Redesigning a nanobody against a Serratia ANR family transcriptional regulator

The target was an ANR family transcriptional regulator from Serratia: MKNIPYSEATQRAIQHEKAEEFGQAATFWRIAESFAVKPVNQDWAATRAELCEKRHSLTERRALLQESASERAKEAAKTKAKKKMAEALQSHMNKSTSEEA

The starting nanobody, numbered sequentially along its chain, was: QVQLQESGGGLVQPGGSLTLSCAASGYTSSIYVVGWFRQAPGKENEGVAAISIRDGLTTYADSVKGRFTISRDNAKDTVYLRMNSLKPEDTAIYYCASLTRVGRRGRHVKYWGQGTQVTVSS

A model of the two together, with the target as the first chain:
Amino acid sequence: MKNIPYSEATQRAIQHEKAEEFGQAATFWRIAESFAVKPVNQDWAATRAELCEKRHSLTERRALLQESASERAKEAAKTKAKKKMAEALQSHMNKSTSEEA
Amino acid sequence: QVQLQESGGGLVQPGGSLTLSCAASGYTSSIYVVGWFRQAPGKENEGVAAISIRDGLTTYADSVKGRFTISRDNAKDTVYLRMNSLKPEDTAIYYCASLTRVGRRGRHVKYWGQGTQVTVSS
């Protein structure tokens, strides 16, 4: 084991990747990339980091989309309630207007 | 373009302490990782410690764990290596390096400082 800081960083990155903690995995892959001496090791760590960054971004996007869908559902319910109330009010006002003579 | 300048090297007795500084300038917002490396005469360049700028996570070589601490200040443009319990085998030129994004989707590039000499001797 000749490049122990590289090996330590890759081991940490793999552990986080297995735990599906892709943000932390990407961080340790970037640390491994910075320690790498051999170009093949640097390229490998950079590739793994990029993949983990993309997977982390997708996880965050999914959470945001779920939150946005929930907010849209709440807003749609509020709009429907407001429209129903507005229609009832308009019907009442129309009746009042037609009774004026 | 990132420029790195190390400082804080010097001569110290075994068991002593030094703190190295790595000041970054230029496009510092593109820096992902700052690491410290060292090279002793006749030996290969060796990674010592690294810190992720984004989340502060760190990694150390086994030979320095418990003795060295990498950190950054609140300004985030300077990274430190606090070295305690120094041994003669820690004698080396110490370099800081940044792993920095180049271009929008380009590969990362390492930028190197000029180095600072640390000598541990009686």

Nothing was measured in the laboratory; every structure and outcome was a computational prediction.

In the first step, the His108Tyr variant was predicted to be a stronger binder than the starting nanobody. In CDR3, histidine had both lain against target Arg30 and hydrogen-bonded to it. Tyrosine kept only the packing, so its larger ring may simply have made a better surface for the arginine. This variant became the template, the best design so far and the basis for further swaps.

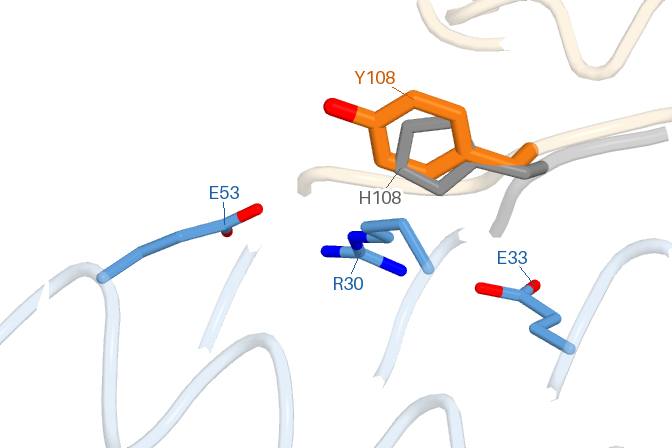
His108Tyr with target Arg30, Glu33 and Glu53, the old side chain in gray, the new in orange and target residues in blue. The close-ups each come from a single predicted structure, whose polar contacts are dashed; the discussion ignores those that don't recur across predictions.

Engineered into the template, Lys110Gln greatly loosened predicted binding. The CDR3 lysine had rested against target Ser34 and hydrogen-bonded to its backbone. Glutamine retained the bond but lost the packing, suggesting that lysine's long chain or charge mattered too. Lys110 stayed.

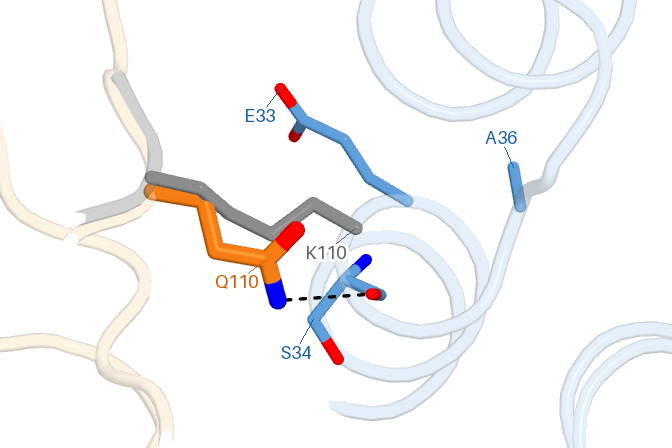
Lys110Gln with target Glu33, Ser34 and Ala36.

Modelled binding after Tyr108Asp was far worse than the template's. The ring that had covered target Arg30 was gone, and the nanobody could not be placed reliably. Although aspartate can pair with arginine, opposite charge apparently could not replace a broad packing surface. The swap was dropped.

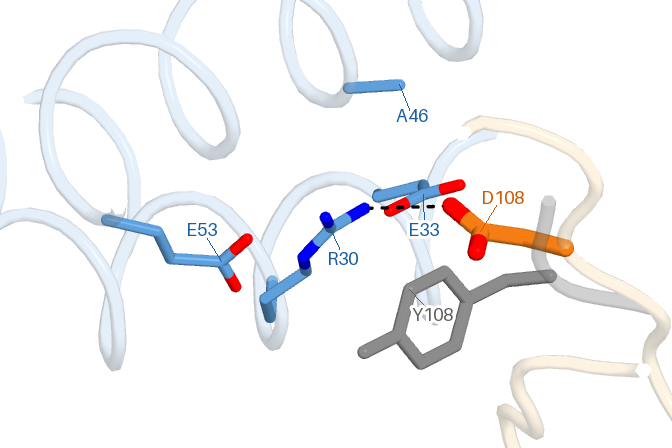
Tyr108Asp with target Arg30, Glu33, Ala46 and Glu53.

The Lys110Tyr variant was predicted to be a much weaker binder than the template and was set aside. It gave no dependable complex. A rigid ring was presumably ill suited to reaching the backbone of target Ser34 as the flexible lysine had.

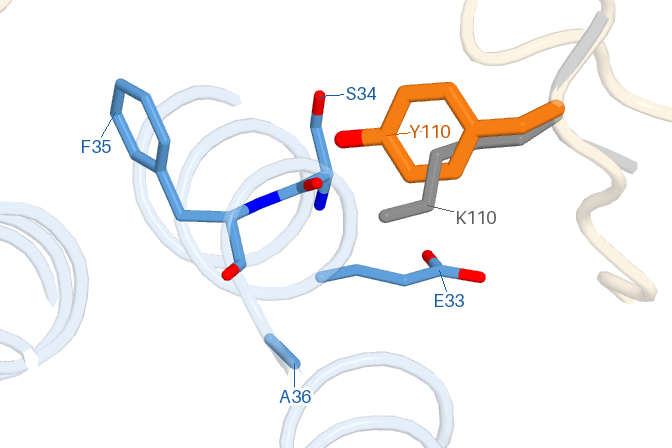
Lys110Tyr, laid onto the template's pose, with target Glu33, Ser34, Phe35 and Ala36.

Introduced together, Ala50Met, Ser52Ile and Leu99Val sharply loosened computed binding. In the template, Ala50 had touched target Phe35, Ser52 had grazed target Thr27 and Ile31, and Leu99 had leaned on target Arg30 and Glu33. Crowding in CDR2 or lost reach in CDR3 was plausible, but the variant's placement was uncertain and no single swap could be blamed. None was kept.

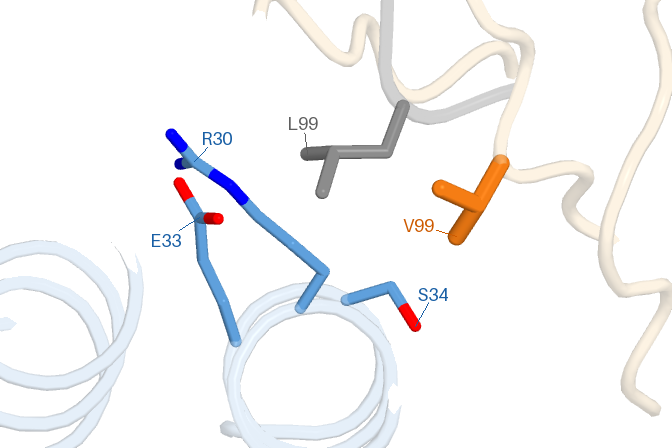
Leu99Val with target Arg30, Glu33 and Ser34.

Predicted binding after Ser52Asn, Asp55Ala and Tyr108Ile was far poorer than that of the template, which stayed unchanged. These swaps enlarged the serine near target Thr27, removed the aspartate that hydrogen-bonded to that threonine, and took the ring off target Arg30. Any might have contributed, and no trustworthy structure emerged.

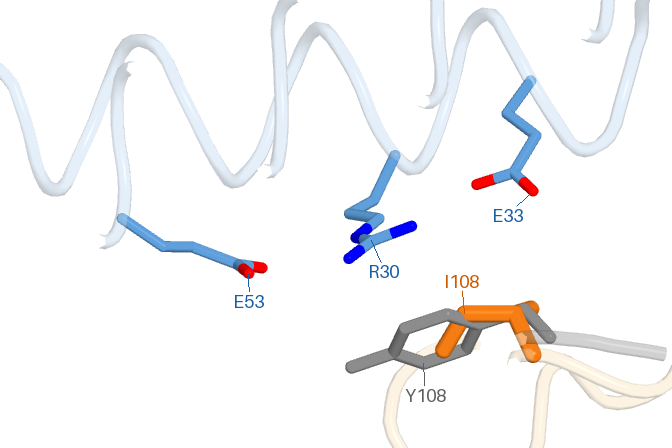
Tyr108Ile with target Arg30, Glu33 and Glu53.

In the next step, the Gly35Val variant was computed to be a stronger binder than the template. Glycine at this CDR1 position had made no consistent contact, whereas valine nestled against target Ser34 and Phe35. It probably filled empty space with nonpolar surface beside the aromatic ring. Val35 joined Tyr108 in the template.

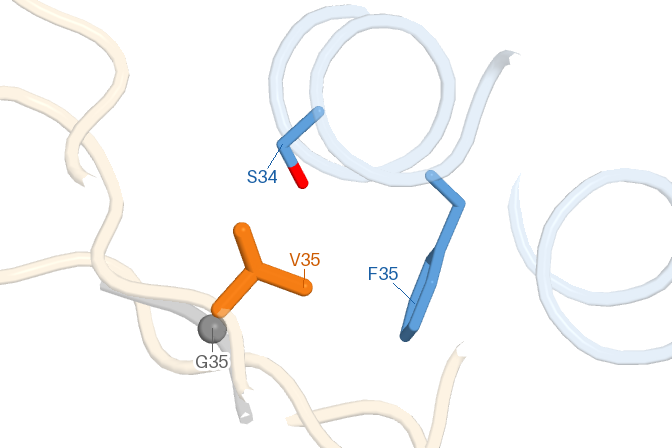
Gly35Val with target Ser34 and Phe35.

Built into this template, Ser52Val, Thr59Lys and Leu99Pro greatly weakened predicted binding and were discarded. Ser52 had skimmed target Thr27, Thr59 had met target Glu8 and Phe35, and Leu99 had met target Arg30 and Glu33. Proline can distort a loop, but with three changes and no reliable complex, the cause remained open.

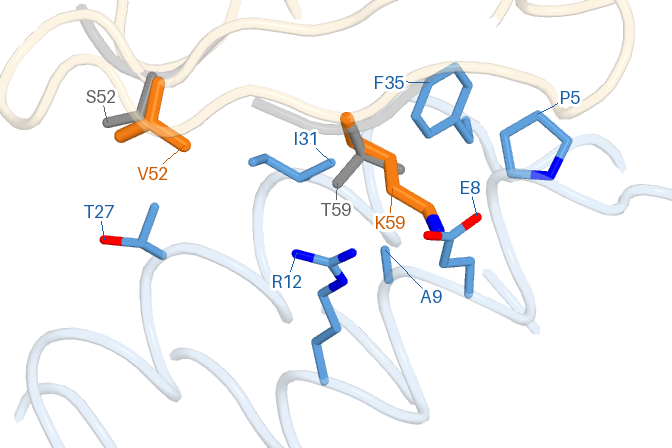
Thr59Lys and Ser52Val, laid onto the template's pose, with target residues including Glu8, Thr27, Ile31 and Phe35.

Modelled binding after Leu99Ile was far worse than the template's. Leucine had contacted target Arg30 and Glu33; isoleucine met target Arg30, Ile31 and Ser34 as the nanobody shifted. New contacts, including a hydrogen bond from binder Tyr32 to target Glu53, came with losses: binder Val33 left target Arg30, and binder Val33 and Val35 both left target Ser34. Branching nearer the backbone may have upset a close fit. Leucine was retained.

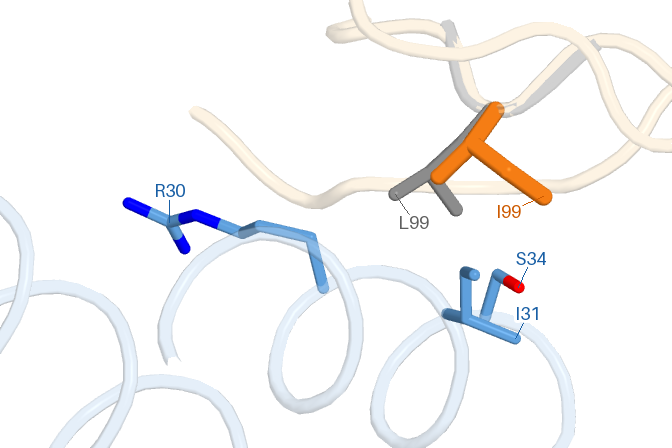
Leu99Ile with target Arg30, Ile31 and Ser34, the old binder laid onto the new pose.

The Val35Tyr variant was little different from the template in predicted binding. Tyrosine still touched target Ser34 and Phe35 and added a hydrogen bond to the Ser34 backbone. Binder Ala50 and Lys110 also gained contacts, but binder Val33 lost target Ser34, and binder Phe37 and Thr59 lost target Phe35. Gains and losses seemed to cancel, and valine stayed.

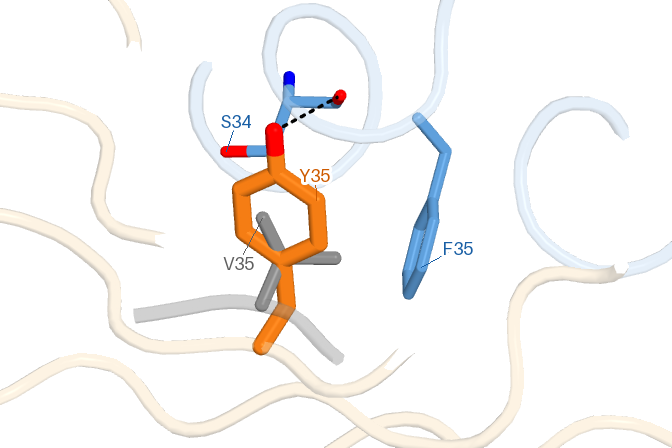
Val35Tyr with target Ser34 and Phe35.

Placed in the template, Tyr108Arg severely loosened computed binding. The nanobody adopted a different pose, in which the arginine formed salt bridges with target Asp43 and Glu50 and touched target Gln42 and Ala46. Repulsion from target Arg30, tyrosine's former partner, may have encouraged the move. The swap was rejected.

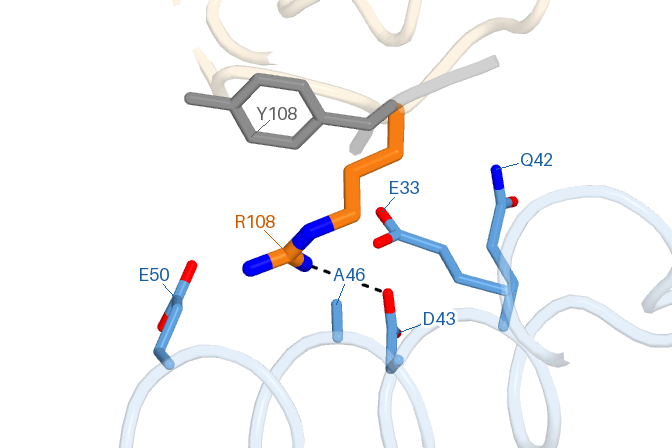
Tyr108Arg with target Gln42, Asp43, Ala46 and Glu50, the old binder laid onto the new pose.

Predicted binding after Tyr32Arg, Leu57Val and Val109Ile was better than the template's. In CDR1, Arg32 kept tyrosine's packing against target Arg30, despite their like charges, and added a salt bridge to target Glu53. In CDR2, Val57 kept target Thr27 and Phe28 and also reached the nonpolar target Ile31. Binder position 109 made no steady contact either way, while binder Thr59 and Ala61 parted from target Glu8 and Pro5, respectively. The bridge and the added packing may both have helped, but no swap was tested alone. All three entered the template.

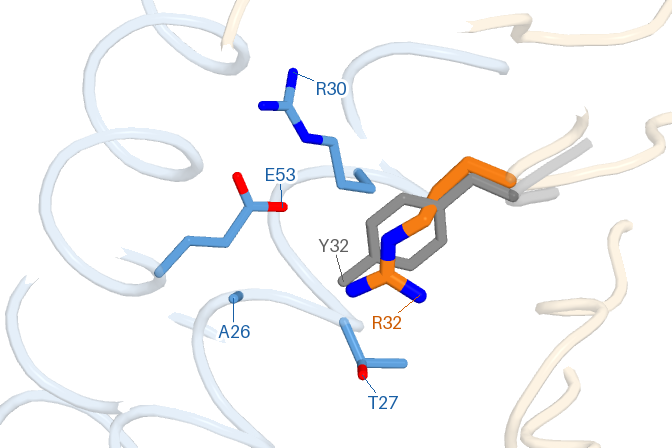
Tyr32Arg with target Ala26, Thr27, Arg30 and Glu53.

The Ser52Thr variant was predicted to be a far weaker binder than the new template. Serine had only brushed target Thr27 and Ile31. Threonine pressed against Thr27, the nanobody shifted, and binder Arg32 lost both target Arg30 and the bridge to target Glu53. New packing by binder Val33 and Tyr108 did not compensate. There seemed to be no room for even one extra methyl group, and serine stayed.

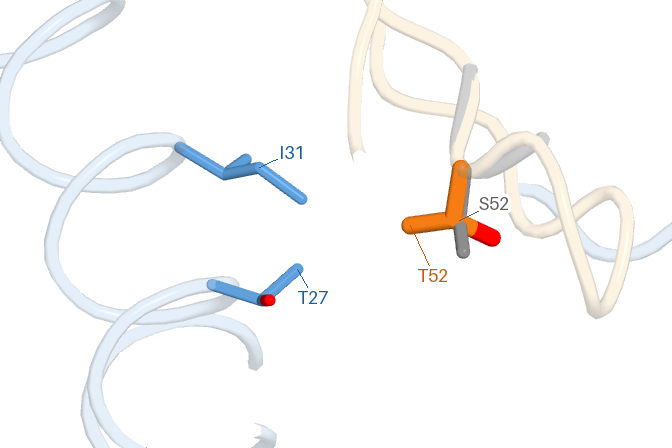
Ser52Thr with target Thr27 and Ile31, the old binder laid onto the new pose.

Engineered into the template, Gly106Asp roughly preserved modelled binding. The CDR3 glycine had lightly touched target Arg30 and Glu50. Aspartate brought a backbone hydrogen bond to Arg30 but placed its negative charge near target Glu53, perhaps offsetting the gain. It was not carried forward.

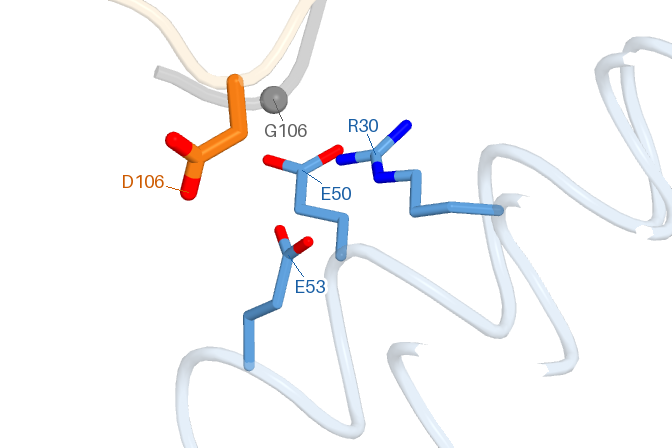
Gly106Asp with target Arg30, Glu50 and Glu53.

Computed binding after Val33Gln was much worse than the template's. The CDR1 valine had fitted against target Arg30, Ile31 and Ser34, of which glutamine kept only Arg30. Binder Arg32 also lost its packing and salt bridge, though binder Lys110 gained a bond to the backbone of target Glu33. A longer, polar chain probably suited this partly nonpolar patch poorly. Valine remained.

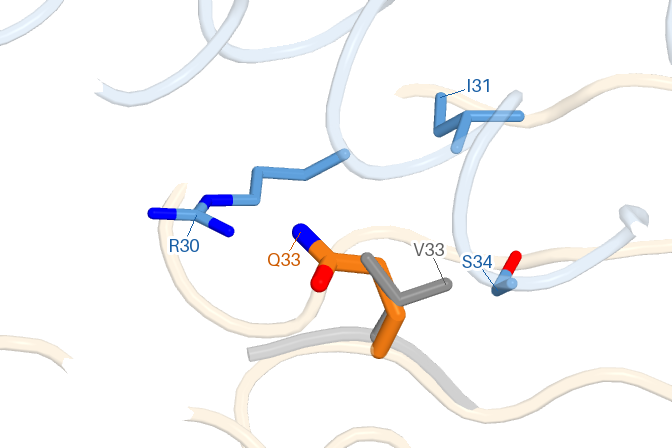
Val33Gln with target Arg30, Ile31 and Ser34.

The variant carrying Leu99Phe, Gly106Arg and Tyr108Val was predicted to be a much weaker binder than the template and was not adopted. All three CDR3 positions had bordered target Arg30. Extra bulk, like charge or the missing tyrosine ring could each have been responsible, but there was no reliable complex to inspect.

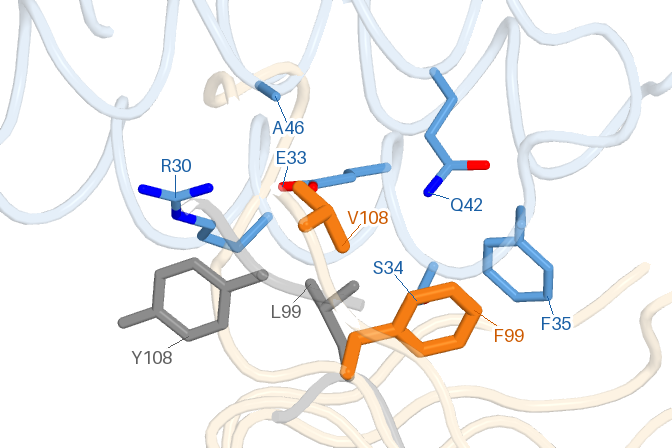
Leu99Phe and Tyr108Val, laid onto the template's pose, with target residues including Arg30, Glu33, Ser34 and Phe35.

The best design overall carried Tyr32Arg, Gly35Val, Leu57Val, His108Tyr and Val109Ile. It was predicted to bind far better than the starting nanobody, through a confidently modelled interface.

Its sequence was: QVQLQESGGGLVQPGGSLTLSCAASGYTSSIRVVVWFRQAPGKENEGVAAISIRDGVTTYADSVKGRFTISRDNAKDTVYLRMNSLKPEDTAIYYCASLTRVGRRGRYIKYWGQGTQVTVSS

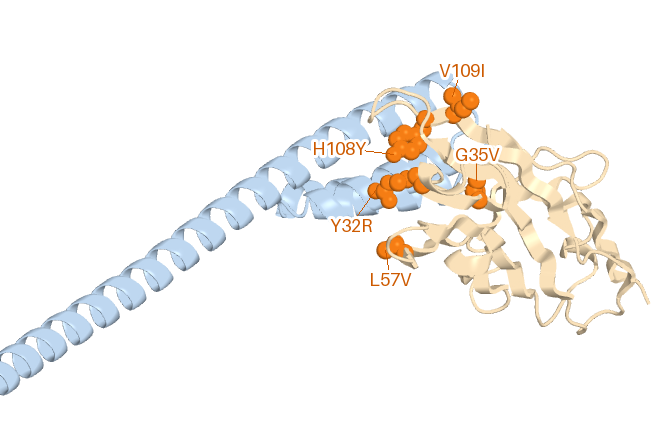
The whole final complex, with the target pale blue, the binder pale orange and side chains that differ from the start as orange spheres.

The predictions favored a binder fitted closely to the target helix from Thr27 to Phe35. Around target Arg30, they preferred an aromatic tyrosine at binder position 108, leucine at 99 and a compact valine at 33. Against target Ser34 and Phe35, binder position 35 was better filled than left as glycine, with valine and tyrosine about equal, while binder Phe37, Ala50 and Thr59 also met the Phe35 ring. Binder Arg32, bridging to target Glu53, and Val57, against target Thr27, Phe28 and Ile31, were favored as part of a group.

Among the polar contacts, the predictions favored a long, flexible lysine at binder position 110, reaching the backbone of target Ser34 and Ala36. Binder Asp55 bonded to target Thr27 and binder Lys65 paired with target Glu8, although neither was tested alone. The changes to avoid in the binder, by these predictions, were enlarging Ser52, moving the branch of Leu99, putting a long polar chain at 33, placing either charge at 108 and replacing Lys110. New hydrogen bonds and salt bridges brought no predicted gain when the packing around target Arg30 and Ser34 was lost in exchange.